# A two-helix binder on the open sheet of a staphylococcal cupin

## The surface to be covered

The binder covers one broad face of a β-sheet. The middle of that face is greasy, lined with valine, isoleucine and phenylalanine. Polar and charged residues sit around it, and the flexible start of the target chain lies along one edge. The target is a cupin domain-containing protein from Staphylococcaceae, and the binder is an 88-residue minibinder that lays two helices across the sheet. Every structure and every binding outcome below is a computer prediction; nothing here has been measured.

Target sequence: MIYNEKNSLKIDNHFGGKGTIEIFKHVSKGDLDTIDMVANVVLPKGSSIGYHLHDKDAEIYNIVRGKGLFTDENKKEHIVGPNDCCVIKKGQSHGIENVGDEDLEFIAILF

Starting binder sequence: NSEEELERARRRFLRAAESAAKEFKRAEKRYEEERRRRGEEDLEELEEELERAFREFLRIAMPASNEFARVFRRFREEERRRRREEAQ

Backbone model:
Amino acid sequence: MIYNEKNSLKIDNHFGGKGTIEIFKHVSKGDLDTIDMVANVVLPKGSSIGYHLHDKDAEIYNIVRGKGLFTDENKKEHIVGPNDCCVIKKGQSHGIENVGDEDLEFIAILF
Amino acid sequence: NSEEELERARRRFLRAAESAAKEFKRAEKRYEEERRRRGEEDLEELEEELERAFREFLRIAMPASNEFARVFRRFREEERRRRREEAQ
């Protein structure tokens, strides 16, 4: 698969969040048996993914750059950065906001 | 070069992630099957097994994910620089 910037998806106000985020998919639903998505996700300064429910899947954010505010299933807030991994289990809700000065970037795995 | 490096890192990451995800999904199905059979009681051992499988998924997939992320970022930076030079 050849990957370039023109194949990214830009989403405004994702799940009611702020600003425009960018998603670079490496795996889409149907490509693998057990993983529904693998993507690099980039949140510019001040942007967010709104708080939302994962009713049928689990998700992992592996933070690789920047500083994020992760809101967990109990509405508790956590500062996260490189080497942190956010875990969202099936039936849980979450959100994440870029609270740093540079892009917040993470690898998302949905399964 | 950086494109070849990216593809190698991608294959390694996806192979690790898929293999580990399959093992987690097997444990998850076993847990759900036993919960249906037993109800809510005597599931502690299976819950521990499921948690171990999830930790193992993280242990296997996250290093490859970190490597892939570094290579992907370098590839994107190169592509952006090349496109700016071509536009000038």

In the starting model, binder Phe13, Phe54, Phe57 and Phe68 cover the greasy centre, which includes target Val38, Ile60, Ile107 and Ile109. Binder Glu28 and Glu51 pair with target Lys90 and Lys89 at one rim. Binder Ser65 and Asn66 hydrogen-bond to target Asn62, and binder Arg10 reaches the backbone of target His26. Each trial below is compared with the baseline, meaning the best design so far.

## Both helices against the sheet

Trial 1 makes the substitutions Arg10Val/Ala21Val/Phe72Asn/Arg73Val. On helix 1, Arg10 hydrogen-bonds to the backbone of target His26 and Ala21 rests on target Ile35. On helix 2, Phe72 lies against target Tyr3, Phe24, His26 and Asn40, while Arg73 sits close to target Arg65, a like charge. The predicted outcome of this set for engagement of the target is a loss, and the baseline stays. Asn72 keeps only target Asn40, with a hydrogen bond, and Val10 keeps only packing on His26. A small polar group probably cannot replace the aromatic ring at 72, though four changes came together and none can be blamed alone.

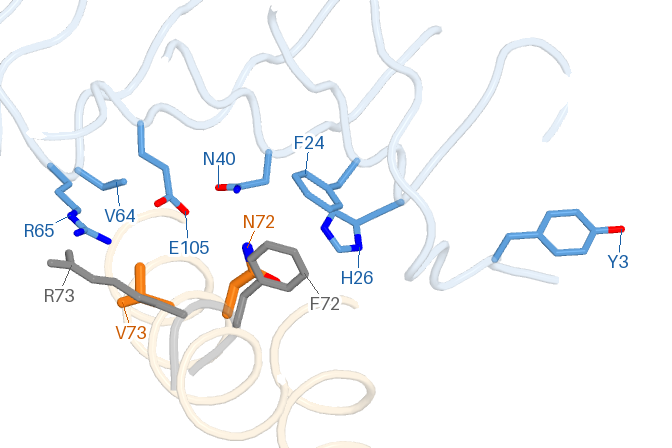
Binder substitutions Phe72Asn and Arg73Val near target Phe24, His26, Asn40 and Arg65, with the old side chains gray, the new ones orange and the target's residues blue. Dashes in these pictures mark polar contacts in a single prediction; only those that persist from model to model count as bonds in the text.

Trial 2 is a single substitution on helix 2, Phe54Leu. Phe54 packs against target Ile60, Val87 and Phe111. With Leu54, binding to the target rises, per model, and this design becomes the baseline. Leu54 itself holds only Val87, but binder Leu6 and Arg10 now reach target Tyr3, and binder Leu58 also meets Val87. The smaller side chain may let the helices settle better, an inference the contacts allow but do not prove.

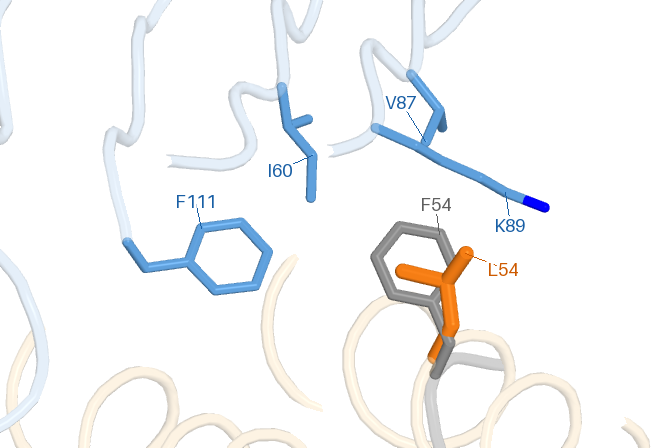
Binder substitution Phe54Leu beside target Ile60, Val87, Lys89 and Phe111.

Trial 3 tests Phe13Leu/Glu28Leu/Asn66Leu/Arg73Lys. Phe13 packs on target Val38, Ile107 and Ile109; Glu28 makes only slight contact with target Lys90; Asn66 hydrogen-bonds to target Asn62; Arg73 grazes target Val64, Arg65 and Glu105. After this set, the binder is predicted to show a large loss in affinity relative to the baseline, which is kept. The whole pose shifts. Leu13 keeps only a loose hold on Val38 and Ile107, Leu66 trades its hydrogen bond for packing on Val64, and Lys73 finds no lasting partner. Less aromatic surface at 13 and a lost polar partner for Asn62 are likely contributors, not separable here.

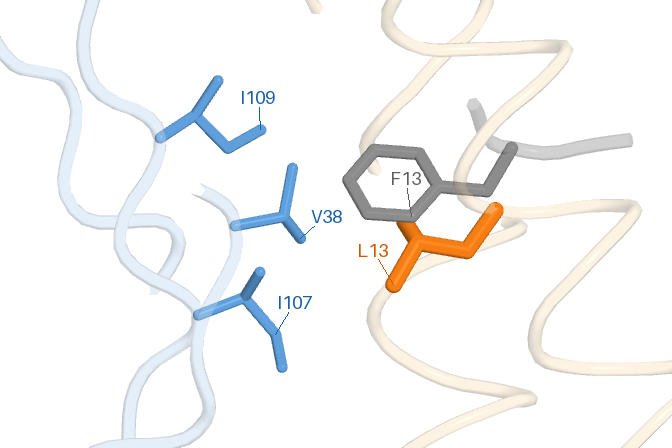
Binder substitution Phe13Leu beside target Val38, Ile107 and Ile109.

## Along helix 1

Trial 4 is Glu7Asn, near the start of helix 1, where Glu7 only brushes target Met1 and Tyr3. There is reason to expect, from the model, that this substitution makes binding neither stronger nor weaker, so the baseline stays. Asn7 has no lasting contact, and binder Arg10 loses its hydrogen bond to Tyr3. One polar side chain that does little has probably been exchanged for another.

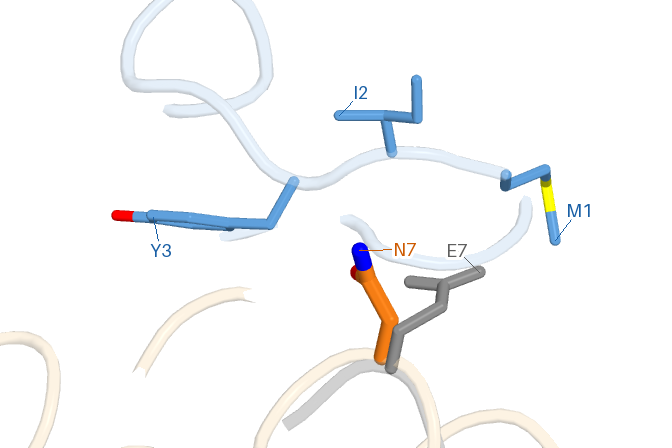
Binder substitution Glu7Asn near target Met1, Ile2 and Tyr3.

Trial 5 combines Glu7Lys/Ala21Val/Lys25Leu/Phe68Thr. Glu7 again grazes target Met1 and Tyr3, and Ala21 rests on target Ile35. Lys25 packs on target Phe111 and hydrogen-bonds to its backbone, and Phe68 covers target His26 and Ile107. The predicted outcome for engagement of the target is a heavy loss; the baseline is unchanged. Lys7 finds target Glu5, and Val21 spreads over Thr34, Ile35 and Phe111, yet Thr68 has only glancing contact with His26 and Asn40. Losing a large aromatic group from the greasy centre is the likeliest cause, though it was not tested by itself.

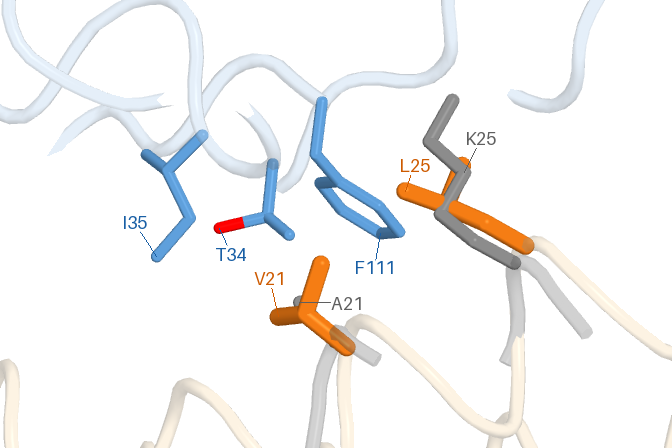
Binder substitutions Ala21Val and Lys25Leu near target Thr34, Ile35 and Phe111.

Trial 6 brings in Glu3Asp/Arg10Tyr/Glu18Asn/Glu32Leu. Glu3 barely meets target Ile2. Arg10 packs on target Met1 and Tyr3 and hydrogen-bonds to Tyr3 and to the backbone of His26. Glu18 touches target Leu32 but sits near the like-charged Asp33, and Glu32 forms a salt bridge with target Lys90. With this set, binding to the target drops sharply, per model, and the baseline is retained. Tyr10 still reaches His26, and Asn18 gains hydrogen bonds to Asp33 and to the backbone of Thr34 and Ile35. Leu32, however, cannot pair with Lys90, and that missing charge may outweigh the gains.

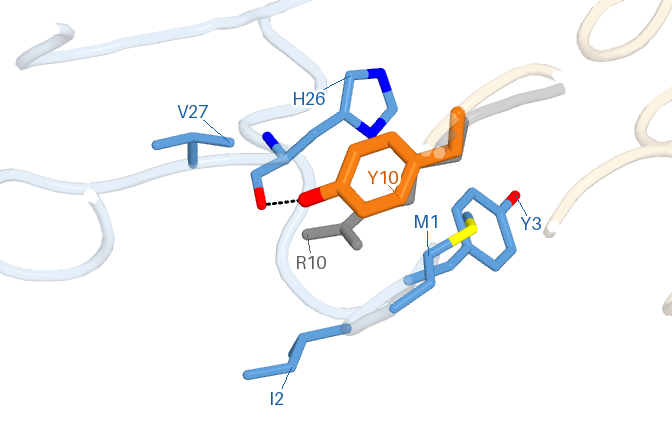
Binder substitution Arg10Tyr near target Met1, Tyr3, His26 and Val27.

Trial 7 is Lys25Arg alone, in the second half of helix 1. Lys25 packs on target Phe111 and hydrogen-bonds to its backbone. After this substitution, the binder is expected to show a loss in affinity relative to the baseline, which stands. Arg25 turns to target Thr34 instead, packing there and bonding to its backbone. The charge is the same, so the bulkier head group may be what fits poorly; the contacts do not settle it.

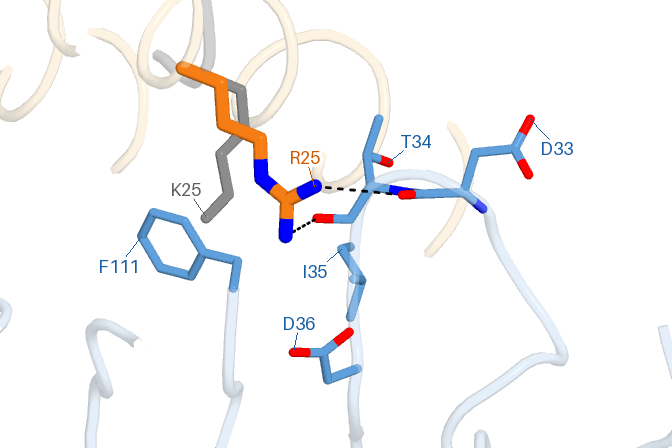
Binder substitution Lys25Arg near target Asp33, Thr34, Ile35 and Phe111.

## The chain start and the Asn62 strand

Trial 8 pairs Glu7Val/Met62Val. Glu7 grazes target Met1 and Tyr3, while Met62, on helix 2, packs on target Ile60, Asn62 and Cys85. There is reason to expect, from the model, that this pair makes binding to the target stronger, and it becomes the baseline. Val7 now packs on Tyr3, and the backbone at Val62 hydrogen-bonds to Asn62. A nonpolar side chain suits the ring of Tyr3 better than a charged one, a plausible reason, though the two changes share the credit.

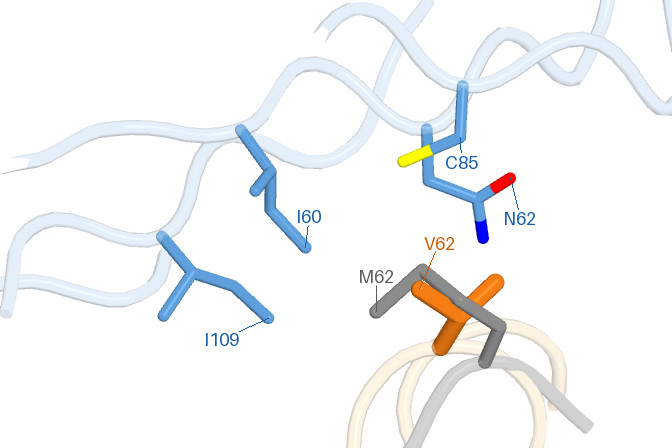
Binder substitution Met62Val beside target Ile60, Asn62 and Cys85.

Trial 9 makes Glu3His/Lys25Leu/Glu51Ala/Phe57Ile. Glu3 packs on target Tyr3 and hydrogen-bonds to its backbone, Lys25 packs on target Thr34, Glu51 forms a salt bridge with target Lys89, and Phe57 lies on target Phe111. The predicted outcome for engagement of the target is a large loss, leaving the baseline in place. His3 and Ala51 hold nothing steadily, while Leu25 stays on Thr34 and Ile57 touches Ile60 and Phe111. Lys89 is left without its opposite charge, a probable part of the cost.

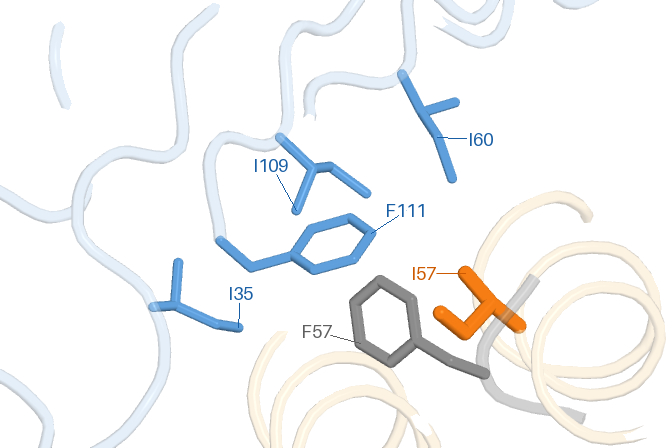
Binder substitution Phe57Ile near target Ile35, Ile60, Ile109 and Phe111.

Trial 10 tries Glu3Arg/Arg10Lys. Glu3 holds target Tyr3 as before. Arg10 now packs on target Met1 and Val27, hydrogen-bonds to the backbone of His26 and forms a salt bridge with Asp31. With both changes, binding to the target drops, per model, and the baseline remains. Arg3 only skims Ile2, and Lys10 packs on Met1 and His26 without the salt bridge or hydrogen bond. Lysine keeps the charge but has fewer hydrogen-bonding groups, which may explain part of the loss.

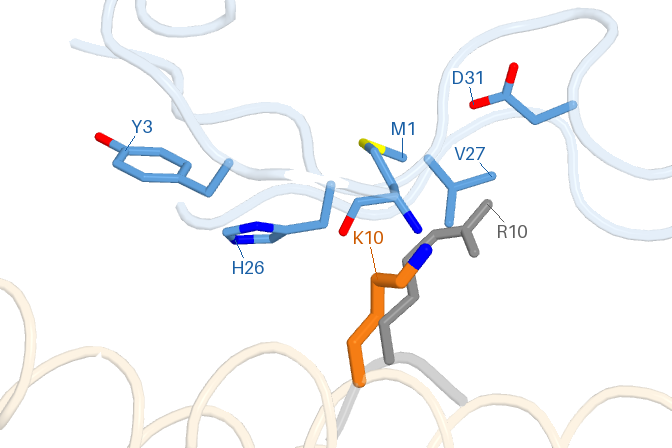
Binder substitution Arg10Lys near target Met1, His26, Val27 and Asp31.

Trial 11 sets Glu3Asn/Leu6Tyr/Leu58Asn/Ser65Asn. Glu3 and Leu6 both hold target Tyr3, Leu58 packs on target Ile60 and Val87, and Ser65 hydrogen-bonds to target Asn62 while touching Ile107. After this set, the binder is predicted to show a severe loss in affinity relative to the baseline, which carries on. Tyr6 gains a hydrogen bond to His26, but Asn58 makes only faint contact with Ile60, Cys85 and Val87, and Asn65 packs on Asn62 without bonding to it. A polar amide against greasy neighbours at 58 is a likely weakness, one among four.

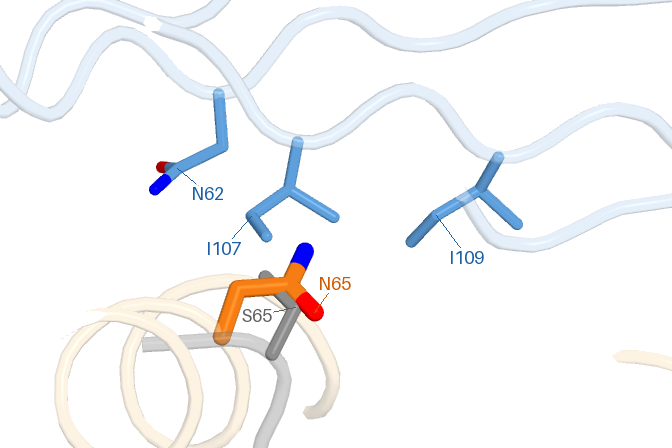
Binder substitution Ser65Asn near target Asn62, Ile107 and Ile109.

Trial 12 joins Arg10Ser/Ala69Leu. Arg10 makes the contacts described in trial 10, and Ala69, on helix 2, packs on target Val64. There is reason to expect, from the model, that this pair makes binding to the target much weaker; the baseline holds. Ser10 touches nothing steadily, while Leu69 covers Val64 and Ile107. The short, uncharged serine cannot pair with Asp31, which probably hurts, but the larger residue at 69 may also contribute.

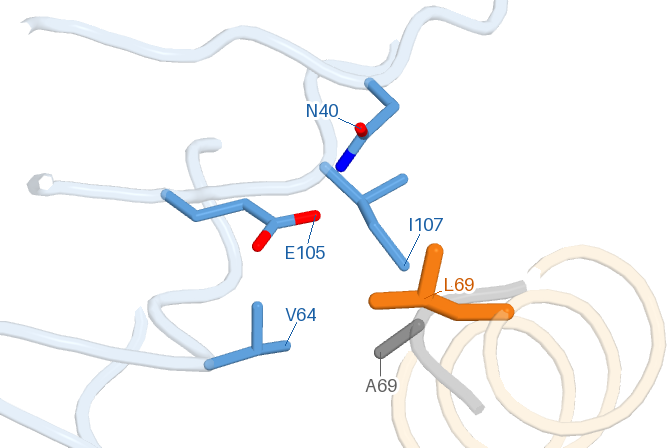
Binder substitution Ala69Leu near target Val64, Glu105 and Ile107.

## The sheet centre and its two ends

Trial 13 changes Ala21Ile/Phe57Tyr/Leu58Ser/Ala61Met. Ala21 packs on target Ile35, Phe57 on target Phe111, and Leu58 on target Ile60 and Val87, while Ala61 barely meets target Ile109. The predicted outcome for engagement of the target is no real change, and the baseline stays. Ile21 covers Ile35, Ile109 and Phe111, and Tyr57 packs on Ile60, Asn62 and Cys85 with a hydrogen bond to Asn62. Ser58 is left with a bare touch on Cys85. Gains in greasy contact at 21 may offset the loss at 58.

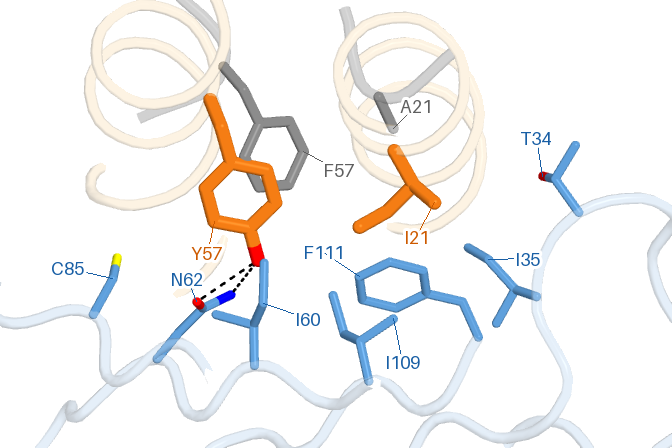
Binder substitutions Phe57Tyr and Ala21Ile near target Ile35, Ile60, Asn62 and Phe111, with the old binder laid onto the new pose.

Trial 14 is Val7Arg alone. Val7 packs on target Tyr3. With Arg7, binding to the target drops, per model, and the baseline is kept. Arg7 finds no steady partner, and the salt bridge between binder Arg73 and target Glu105 also goes. Replacing a nonpolar side chain with a charged one probably costs the packing on Tyr3.

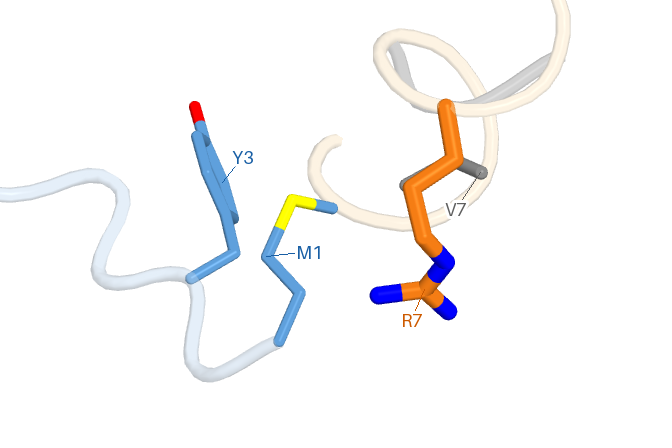
Binder substitution Val7Arg near target Met1 and Tyr3.

Trial 15 is Ala21Ser alone, at the spot where Ala21 packs on target Ile35. After this substitution, the binder is expected to show parity in affinity with the baseline, which is not replaced. Ser21 stays on Ile35 and adds a hydrogen bond to Thr34, while binder Leu6 and Val7 lose Tyr3. The residues are close in size, so a small effect is unsurprising.

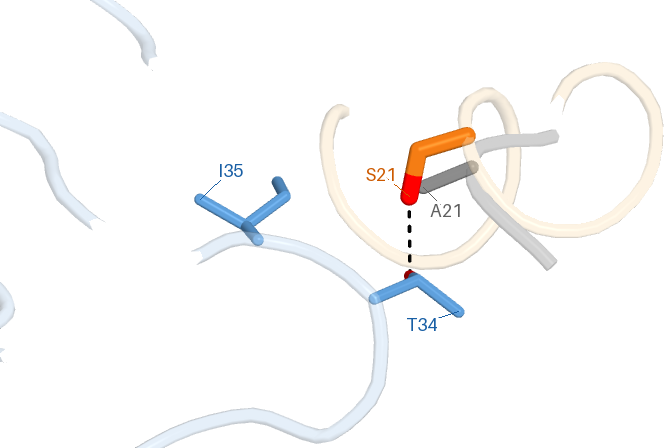
Binder substitution Ala21Ser near target Thr34 and Ile35.

Trial 16 takes Phe13Tyr/Leu14Gln/Glu32Asp/Phe68Leu. Phe13 packs on target Ile35, Val38 and Ile109, Leu14 on target Val27 and Leu32, and Phe68 on target His26 and Val38; Glu32 pairs with target Lys90. There is reason to expect, from the model, that this set makes binding to the target far weaker, so the baseline is unchanged. Tyr13 keeps its neighbours and Asp32 its salt bridge, but Gln14 loses Val27 and Leu68 loses Val38. Thinner greasy cover is the likely common thread.

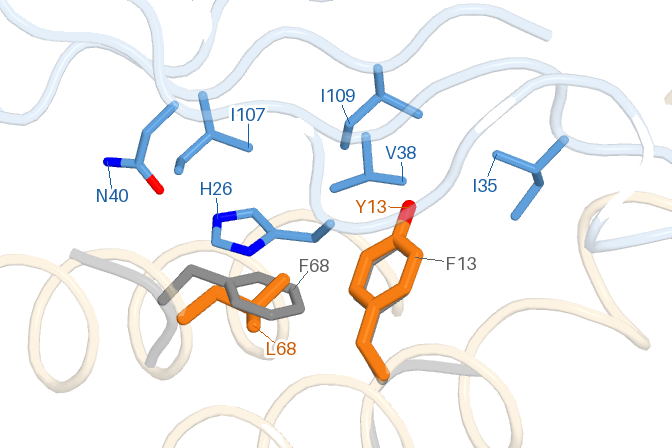
Binder substitutions Phe13Tyr and Phe68Leu near target His26, Ile35, Val38 and Ile109.

Trial 17 makes Lys22Arg/Leu58Val/Phe72Tyr/Arg73Glu. Lys22 packs on target Thr34, Leu58 on target Ile60 and Val87, and Phe72 on target Phe24 and Asn40; Arg73 forms a salt bridge with target Glu105. The predicted outcome for engagement of the target is an improvement, and this design becomes the baseline. Arg22 stays on Thr34, Val58 keeps Ile60, and Tyr72 keeps both neighbours while adding a hydrogen bond to Glu22. Glu73 now faces the like-charged Glu105, so the gain probably comes from elsewhere, with Tyr72 a reasonable but unisolated candidate.

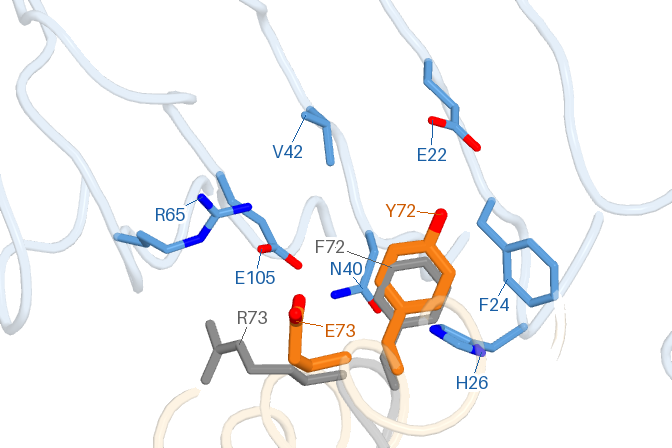
Binder substitutions Phe72Tyr and Arg73Glu near target Glu22, Phe24, Asn40 and Glu105.

The design from trial 17 is the overall best, predicted to bind far better than the starting design. It carries Glu7Val/Lys22Arg/Phe54Leu/Leu58Val/Met62Val/Phe72Tyr/Arg73Glu.

Final binder sequence: NSEEELVRARRRFLRAAESAAREFKRAEKRYEEERRRRGEEDLEELEEELERALREFVRIAVPASNEFARVYERFREEERRRRREEAQ

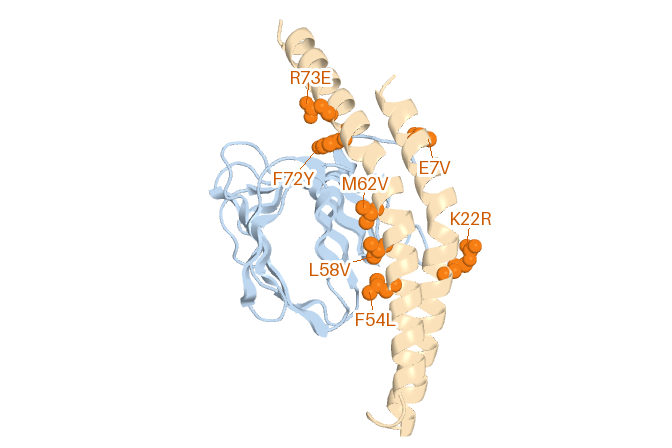
The whole final complex, with the target pale blue, the binder pale orange and the side chains that differ from the start shown as orange spheres.

## What this target wants from a binder

The predictions favor broad greasy cover over the sheet centre. Phenylalanine at binder 13 and 68 is worth keeping: each replacement tried there came in a set with a large predicted loss, though never alone. Position 57 seems to accept tyrosine in company, while isoleucine appeared only in a losing set. Position 54 is the clearest case, since leucine improves on phenylalanine by itself. At 58, valine belongs to a gaining set, asparagine to a losing one, and serine to a neutral one, so a nonpolar side chain is the safer choice.

At the edges, the predictions favor matching the target's chemistry. A nonpolar residue at 7 suits target Tyr3, and arginine there is a loss on its own. Arginine at 10 is best left alone, as all four replacements sit in losing sets. Glutamates at 32 and 51 answer target Lys90 and Lys89. Ser65 and Asn66 serve target Asn62, and an aromatic residue at 72, preferably tyrosine, suits target Phe24 and Glu22.

Position 21 tolerates serine and perhaps isoleucine, so it offers room to explore. Lys25 does not welcome arginine. What to avoid is a polar side chain against the greasy centre, or a lysine at the rim left without its acidic partner. Glu73, close to target Glu105, remains an open question that a single substitution could test.